Student: The target is the FlgN protein from Clostridium.

Target sequence: MEQMELDMRQVLKLLEKRYASILEIARLTRELEDALGRDDRASALLTLQMRADEMAKADEYMEEIWKMGESNAQNLQKLRWLFRTEPSAASEEGEEERAVYSLRKKICQMVERLQASDKRLSQRVAGLKSYYGTTIKI

Starting binder: DLLKKFREEPKELREKLDDGVLLAASIWENEGKVTLTINIFLFGDKKLSEEEKKAIDEFVKNAIKIYEELAKEVKKQ

This is the structural model for those sequences.
Amino acid sequence: MEQMELDMRQVLKLLEKRYASILEIARLTRELEDALGRDDRASALLTLQMRADEMAKADEYMEEIWKMGESNAQNLQKLRWLFRTEPSAASEEGEEERAVYSLRKKICQMVERLQASDKRLSQRVAGLKSYYGTTIKI
Amino acid sequence: DLLKKFREEPKELREKLDDGVLLAASIWENEGKVTLTINIFLFGDKKLSEEEKKAIDEFVKNAIKIYEELAKEVKKQ
Repeated sequence: MEQMELDMRQVLKLLEKRYASILEIARLTRELEDALGRDDRASALLTLQMRADEMAKADEYMEEIWKMGESNAQNLQKLRWLFRTEPSAASEEGEEERAVYSLRKKICQMVERLQASDKRLSQRVAGLKSYYGTTIKI
Repeated sequence: DLLKKFREEPKELREKLDDGVLLAASIWENEGKVTLTINIFLFGDKKLSEEEKKAIDEFVKNAIKIYEELAKEVKKQ
């Protein structure tokens, strides 16, 4: 059995699935806002449950990516490089590595938009704003 | 796993809260940055009882502790 290289196609596939889940979370967040605007608790509750499920999926896809490096120190180092650095010279990378960086950027942008949406929802909490309508960041 | 634990706690509290209140809690981890958001929505004429306020306060304190533990864990990676 040959020394295994990191399967970049699988990394990209999982990252695309993570991005798709984040897009679905964005759609569900808009649906939640609509349900709250109609005073529709049943729809809001269902939407929150679906959103939590998608968040779990997004987390699992990233966990699966990290698991691809558990058996091989070189693969783990490559994953750390892919997800913890910004490439300064994309021309030296393969198409798959450039696609990973592009998706990372898209994901970061969407997460920031979702955090802003969550903050807007926080500001609608009556009588409890100091504790229960807040966003905490590092 | 801290994220898995966090996602179960809001579900448990939501099932115990009165029909007039809805808890939404989320934690975002992406590329080492962790954000915690907690929202309480009140429907109709619902006003929180002192017992409900206490339960929500306890949940918030626990959520913040999980957030802090996750932030430490992410820094080690």

Tutor: Every structure and binding effect we discuss is a computed prediction rather than a measurement.

Student: The first trial makes the binder replacements L23→I, L36→E and F41→L. What happens?

Tutor: They are predicted to impair binding severely, leaving no reliable bound arrangement. Originally, binder L36 pairs its backbone with target I136 and rests against it, F41 touches target L36 and L121, and L23 only grazes the target. A charge beside nonpolar I136 is a plausible problem, though untested alone. The starting binder remains the current lead.

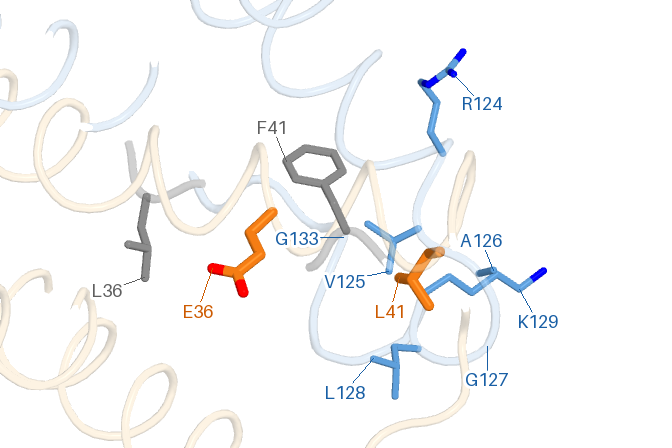
F41→L and L36→E are overlaid on the earlier pose near target V125, L128 and G133, with old side chains gray, new ones orange and target residues blue. Dashes in these pictures mark polar contacts in a single prediction; the text follows the consensus of the predictions, so the two can differ.

Student: What about F43→L, L48→R and V60→L?

Tutor: Predicted binding is greatly impaired, so these are dropped. Binder position 43 keeps target R41 but loses target L36 and D39, while positions 48 and 60 let go of target L128 and Y132. Backbone hydrogen bonds to target R41 and I136 also vanish, suggesting widespread loosening.

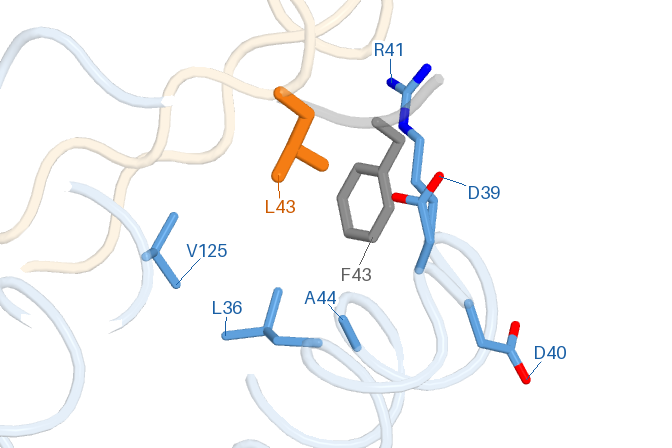
F43→L is shown with target L36, D39 and R41.

Student: And D19→N, I40→T and Q77→H?

Tutor: Predicted binding is essentially unchanged, and the current lead stays. Binder N19 retains the backbone hydrogen bond to target R41. T40 still touches target Y132, but its backbone bonds to target S130 instead. H77 exchanges a bond to target R84 for contact with target W66.

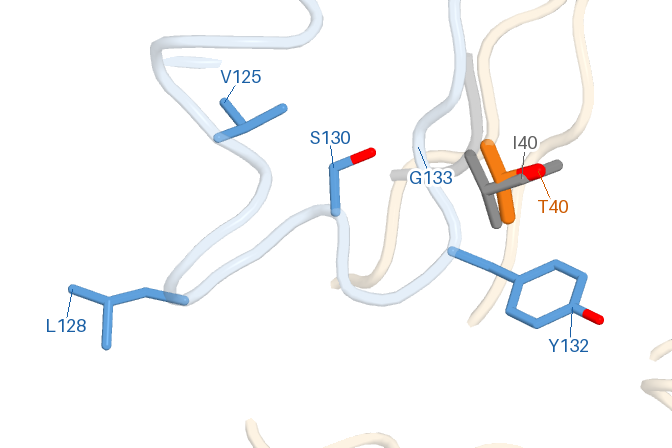
I40→T is shown with target S130 and Y132.

Student: How do L22→M, W28→R and Y67→F fare?

Tutor: Together they are predicted to improve binding, giving a new current lead. On the binder's first strand, W28 lies against target I25, M55, L114 and Q115 and hydrogen-bonds to D118. Arginine gives up that packing for a salt bridge with the negatively charged D118. Binder M22 keeps target A44 and L48, while F67, lacking tyrosine's hydroxyl, loses its hydrogen bonds but still covers target I136 and I138. No single replacement can take the credit.

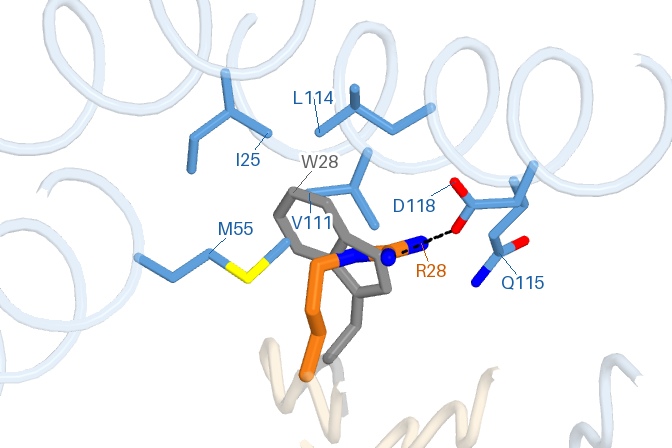
W28→R is shown among target I25, M55, L114 and D118.

Student: What follows from A24→L, I40→V and F67→A?

Tutor: Modelled binding stays about level, so none is kept. Binder L24 touches target L48 as alanine does, and V40 pairs its backbone with target Y131 as well as Y132. Little A67 surrenders most of the packing against target I136 through I138. Gains and losses may cancel.

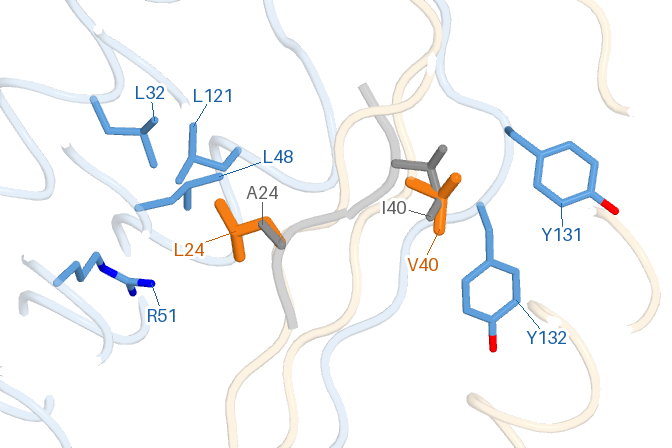
I40→V and A24→L appear with target L48, Y131 and Y132.

Student: What about E31→D, L36→E and L42→A?

Tutor: They are predicted to impair binding drastically and are discarded. In the current lead, binder E31 forms a salt bridge with target R104, while L36 and L42 pair with the backbone of target I136 and K129. The variant has no dependable pose. Both trials containing L36→E end this way, which casts suspicion on it without isolating it.

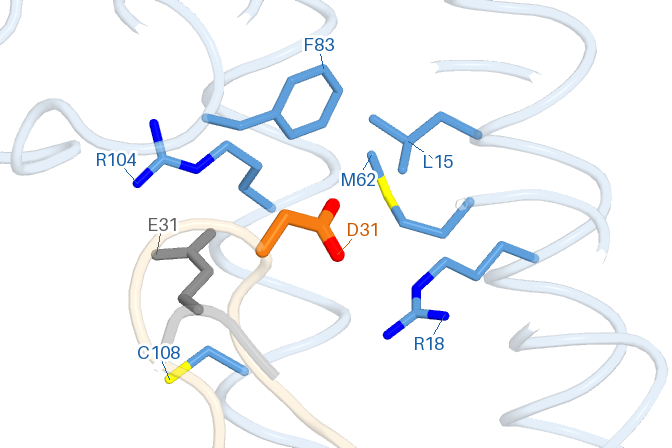
E31→D is shown near target R104 and C108.

Student: And R7→Q, N30→R and F67→Q?

Tutor: A large impairment is predicted, with no trustworthy complex, so the current lead stands. Binder R7 normally pairs with the charge of target D59, N30 hydrogen-bonds to target R18, and F67 covers the target's last residues. Removing an attraction, placing arginine near arginine and making a nonpolar contact polar could each contribute.

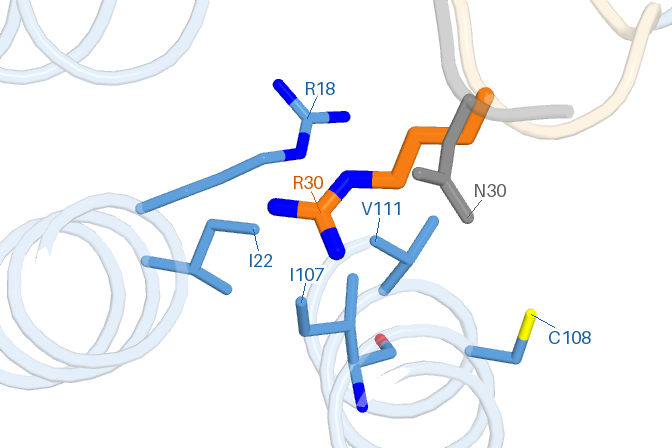
N30→R is overlaid on the earlier pose near target R18 and V111.

Student: What do M22→I, A24→M and L42→V do?

Tutor: They leave predicted binding much the same and are not adopted. The longer binder M24 reaches target L32 and L121 as well as L48, and V42 adds packing against target K129. However, I22 only brushes its neighbors, and binder F41 and F43 lose target L36. Packing seems to be merely redistributed.

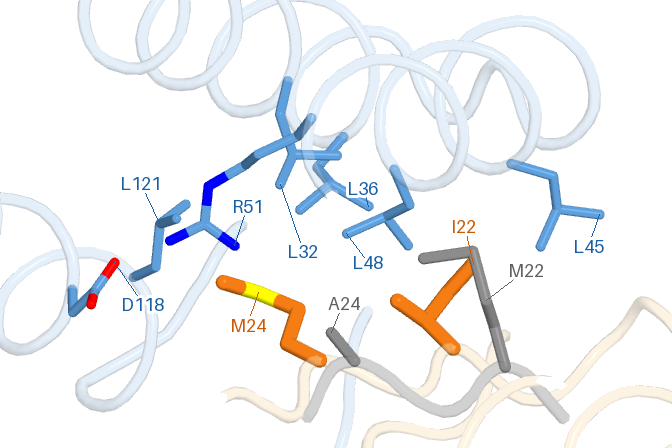
M22→I and A24→M appear with target L32, L48 and L121.

Student: How about P10→V, T37→N and I40→V?

Tutor: This trio is predicted to improve binding and enters the current lead. On the binder's second strand, N37 keeps the hydrogen bond to target D118 and adds one to T135, as suits an amide that can both donate and accept. V40, a good strand former, pairs with target Y131 and Y132. V10 has no lasting target contact, but removing proline may steady the first helix, where binder R7 gains a salt bridge to target E60. Their separate shares are unknown.

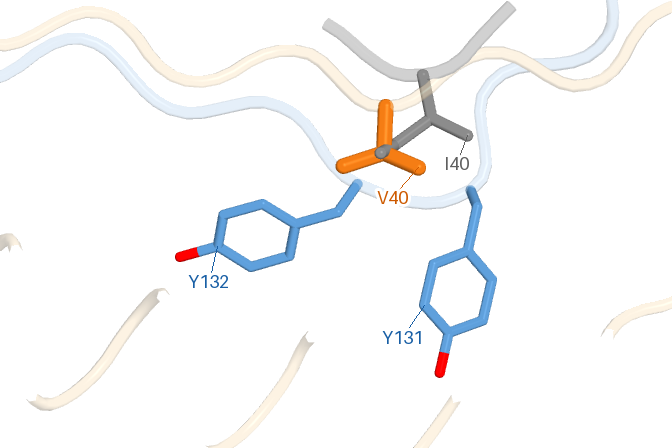
I40→V is shown beside target Y131 and Y132.

Student: What comes of D1→Q, F43→N and L48→M?

Tutor: They impair predicted binding and are set aside. The binder's loop residue F43 nestles against target L36, R41, L45 and L128, whereas small, polar asparagine only skims that area. M48 retains target Y131, and Q1 hardly meets target E63, so the lost ring is the likeliest cause.

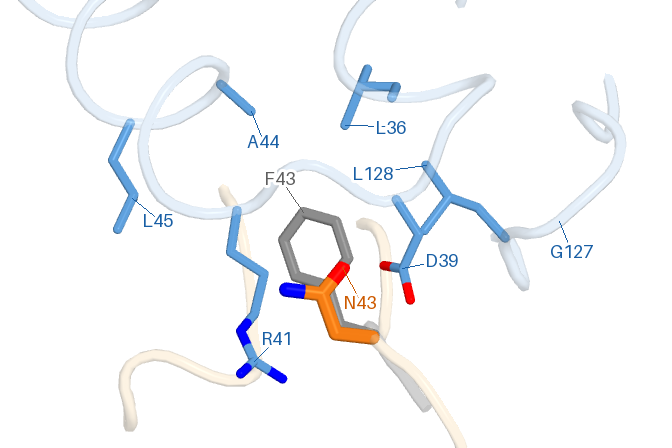
F43→N appears among target L36, R41, L45 and L128.

Student: And N37→S, F43→Y and Q77→Y?

Tutor: Expected binding is sharply impaired, so the current lead holds. Binder S37 loses the hydrogen bonds to target D118 and T135, Y43 loses target L36 and L45, and Y77 loses the backbone bond to target R84. An aromatic ring at 43 may not suffice when it carries a hydroxyl.

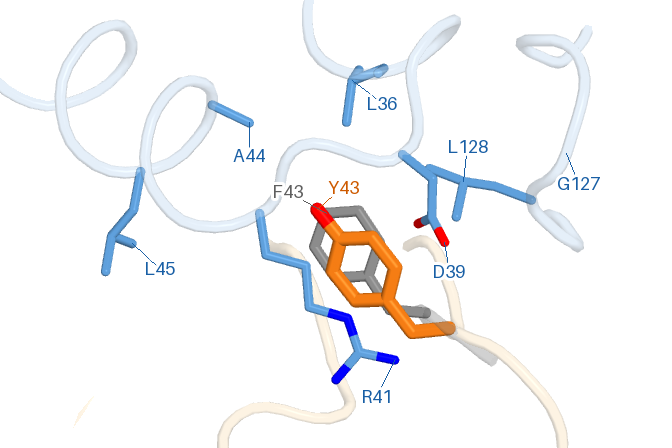
F43→Y is shown with target L36, R41, L45 and L128.

Student: What if R28→W, N37→T and F67→Y restore three starting residues?

Tutor: Predicted binding hardly moves, and the current lead is retained. Binder W28 trades the salt bridge to target D118 for broader packing, T37 loses its hydrogen bonds, and Y67 regains bonds to the backbone of target K137 and I138. Either set seems workable, hinting that binder M22, V10 or V40 matters to the earlier gains.

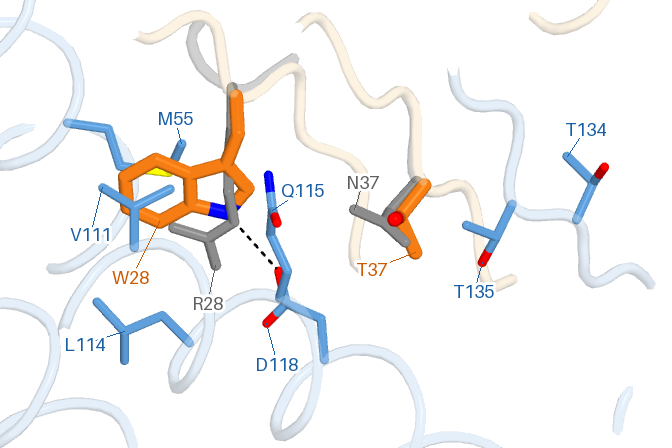
R28→W and N37→T appear with target M55, L114, D118 and T135.

Student: What about V34→Y, T35→Y and N37→Y?

Tutor: These are predicted to impair binding and are left behind. Binder Y34 preserves backbone pairing with target I138. Y35 and Y37 make packing contacts, but the hydrogen bonds to target Q115, D118 and T135 disappear. Bulky rings may fit this polar patch less well than compact side chains.

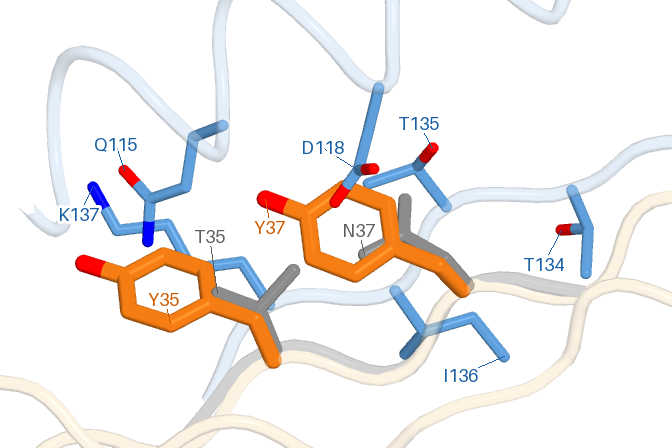
N37→Y and T35→Y are shown near target Q115, D118, T135 and K137.

Student: How do D1→K, D19→Y and M22→W turn out?

Tutor: They heavily impair modelled binding, so none carries forward. Binder W22 gains target R41 and A44 but loses target L36 and L128. Y19 shifts from target L45 to R41, K1 finds no stable partner, and binder F43 loses target L45. Two large rings may crowd this patch, although the contacts do not fully explain so large a drop.

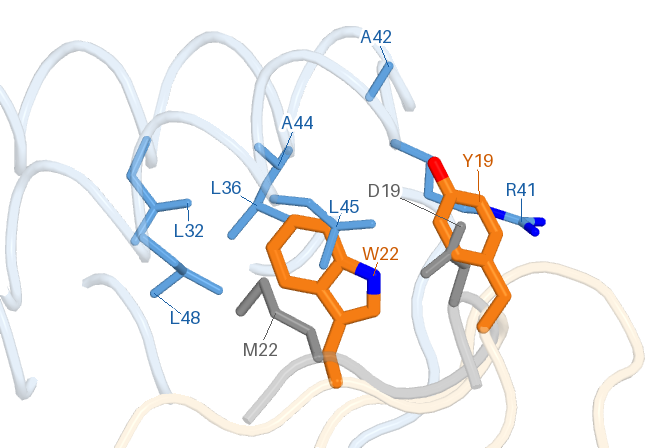
M22→W and D19→Y appear with target R41, A44, L45 and L48.

Student: And R28→H, K33→T and K53→L?

Tutor: The prediction is impaired binding, leaving the current lead in place. Binder T33 and L53 gain packing against target K137 and Y131. H28, however, offers neither arginine's salt bridge to target D118 nor tryptophan's broad contact, which may outweigh those additions.

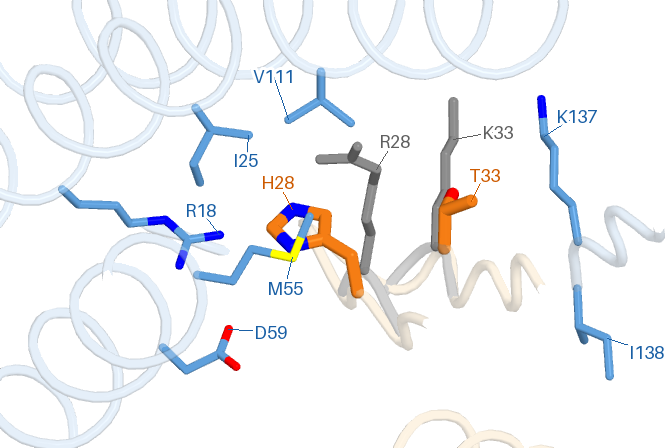
R28→H and K33→T are shown with target R18, D59, V111 and K137.

Student: What happens with D1→S, E29→V and F41→Y?

Tutor: Binding is predicted to improve, and all three join the current lead. Binder Y41 keeps the ring contacts with target L128 and S130 and adds hydrogen bonds to the backbone of target L121 and S122, presumably through its hydroxyl. S1 removes a negative charge near target E63, possibly easing repulsion. V29 preserves the backbone bond to target R18. Any of them could contribute.

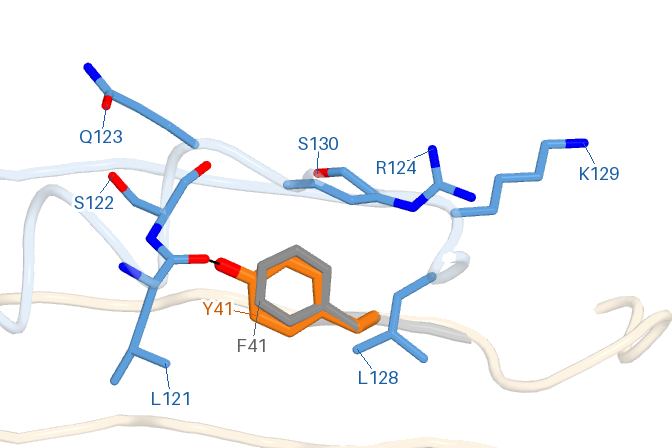
F41→Y is shown beside target L121, S122, L128 and S130.

Student: What about L3→M, F67→H and Q77→N?

Tutor: They are expected to impair binding and are not retained. Binder M3 makes only faint contact with target D59, where leucine packs. H67 gains a bond to the backbone of target I136 but loses K137, and the shorter N77 keeps target R84 while losing W66 and R80. Several small losses may add up.

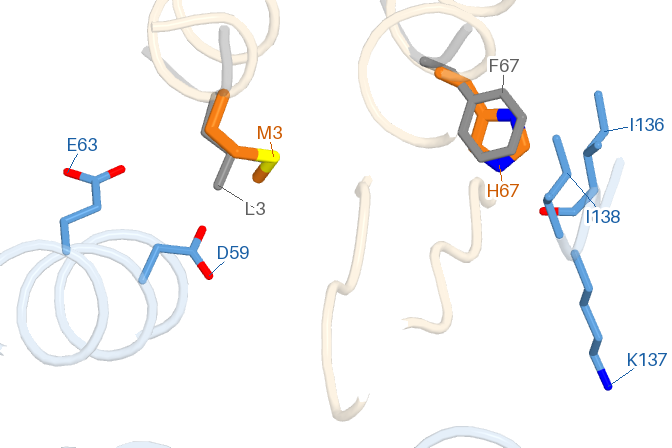
F67→H and L3→M appear with target D59, I136, K137 and I138.

Student: Which design is best overall?

Tutor: The one carrying D1→S, P10→V, L22→M, W28→R, E29→V, T37→N, I40→V, F41→Y and Y67→F. Its predicted binding is greatly improved over the start, and its interface is modelled with confidence.

Final binder: SLLKKFREEVKELREKLDDGVMLAASIRVNEGKVTLNINVYLFGDKKLSEEEKKAIDEFVKNAIKIFEELAKEVKKQ

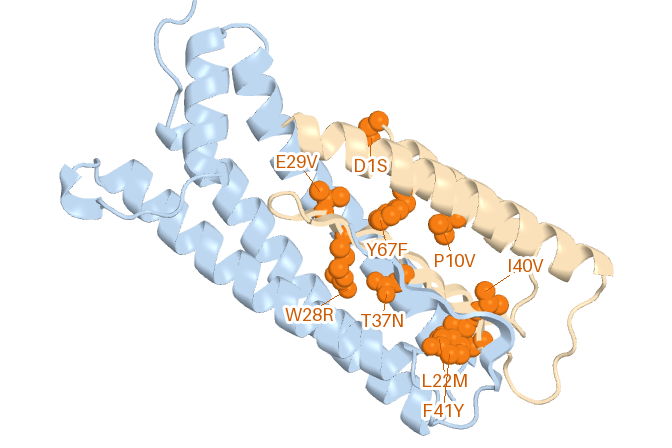
The whole complex shows the target in pale blue and the binder in pale orange, with side chains that differ from the start as orange spheres.

Student: So what does this target want from a binder?

Tutor: The predictions favor a strand whose positions 34, 36, 38, 40 and 42 pair with the target backbone between K129 and I138. Nonpolar side chains suit these positions, backed by binder helix residues V60, I64 and an aromatic ring at 67. On the strand's other face, they favor a compact polar residue at 37 and tyrosine at 41. Flexible, nonpolar M22 and the F43 ring cover the patch around target L36, while arginine or tryptophan serves at binder position 28. Binder R7 complements target D59 and E60, and binder E31 complements target R104.

The predictions disfavor binders with glutamate at 36, a smaller or more polar residue at 43, histidine at 28, large rings at 19 and 22 or at 35 and 37, or the combination of Q7, R30 and Q67. Because the replacements come in groups, each preference for a single position remains an inference.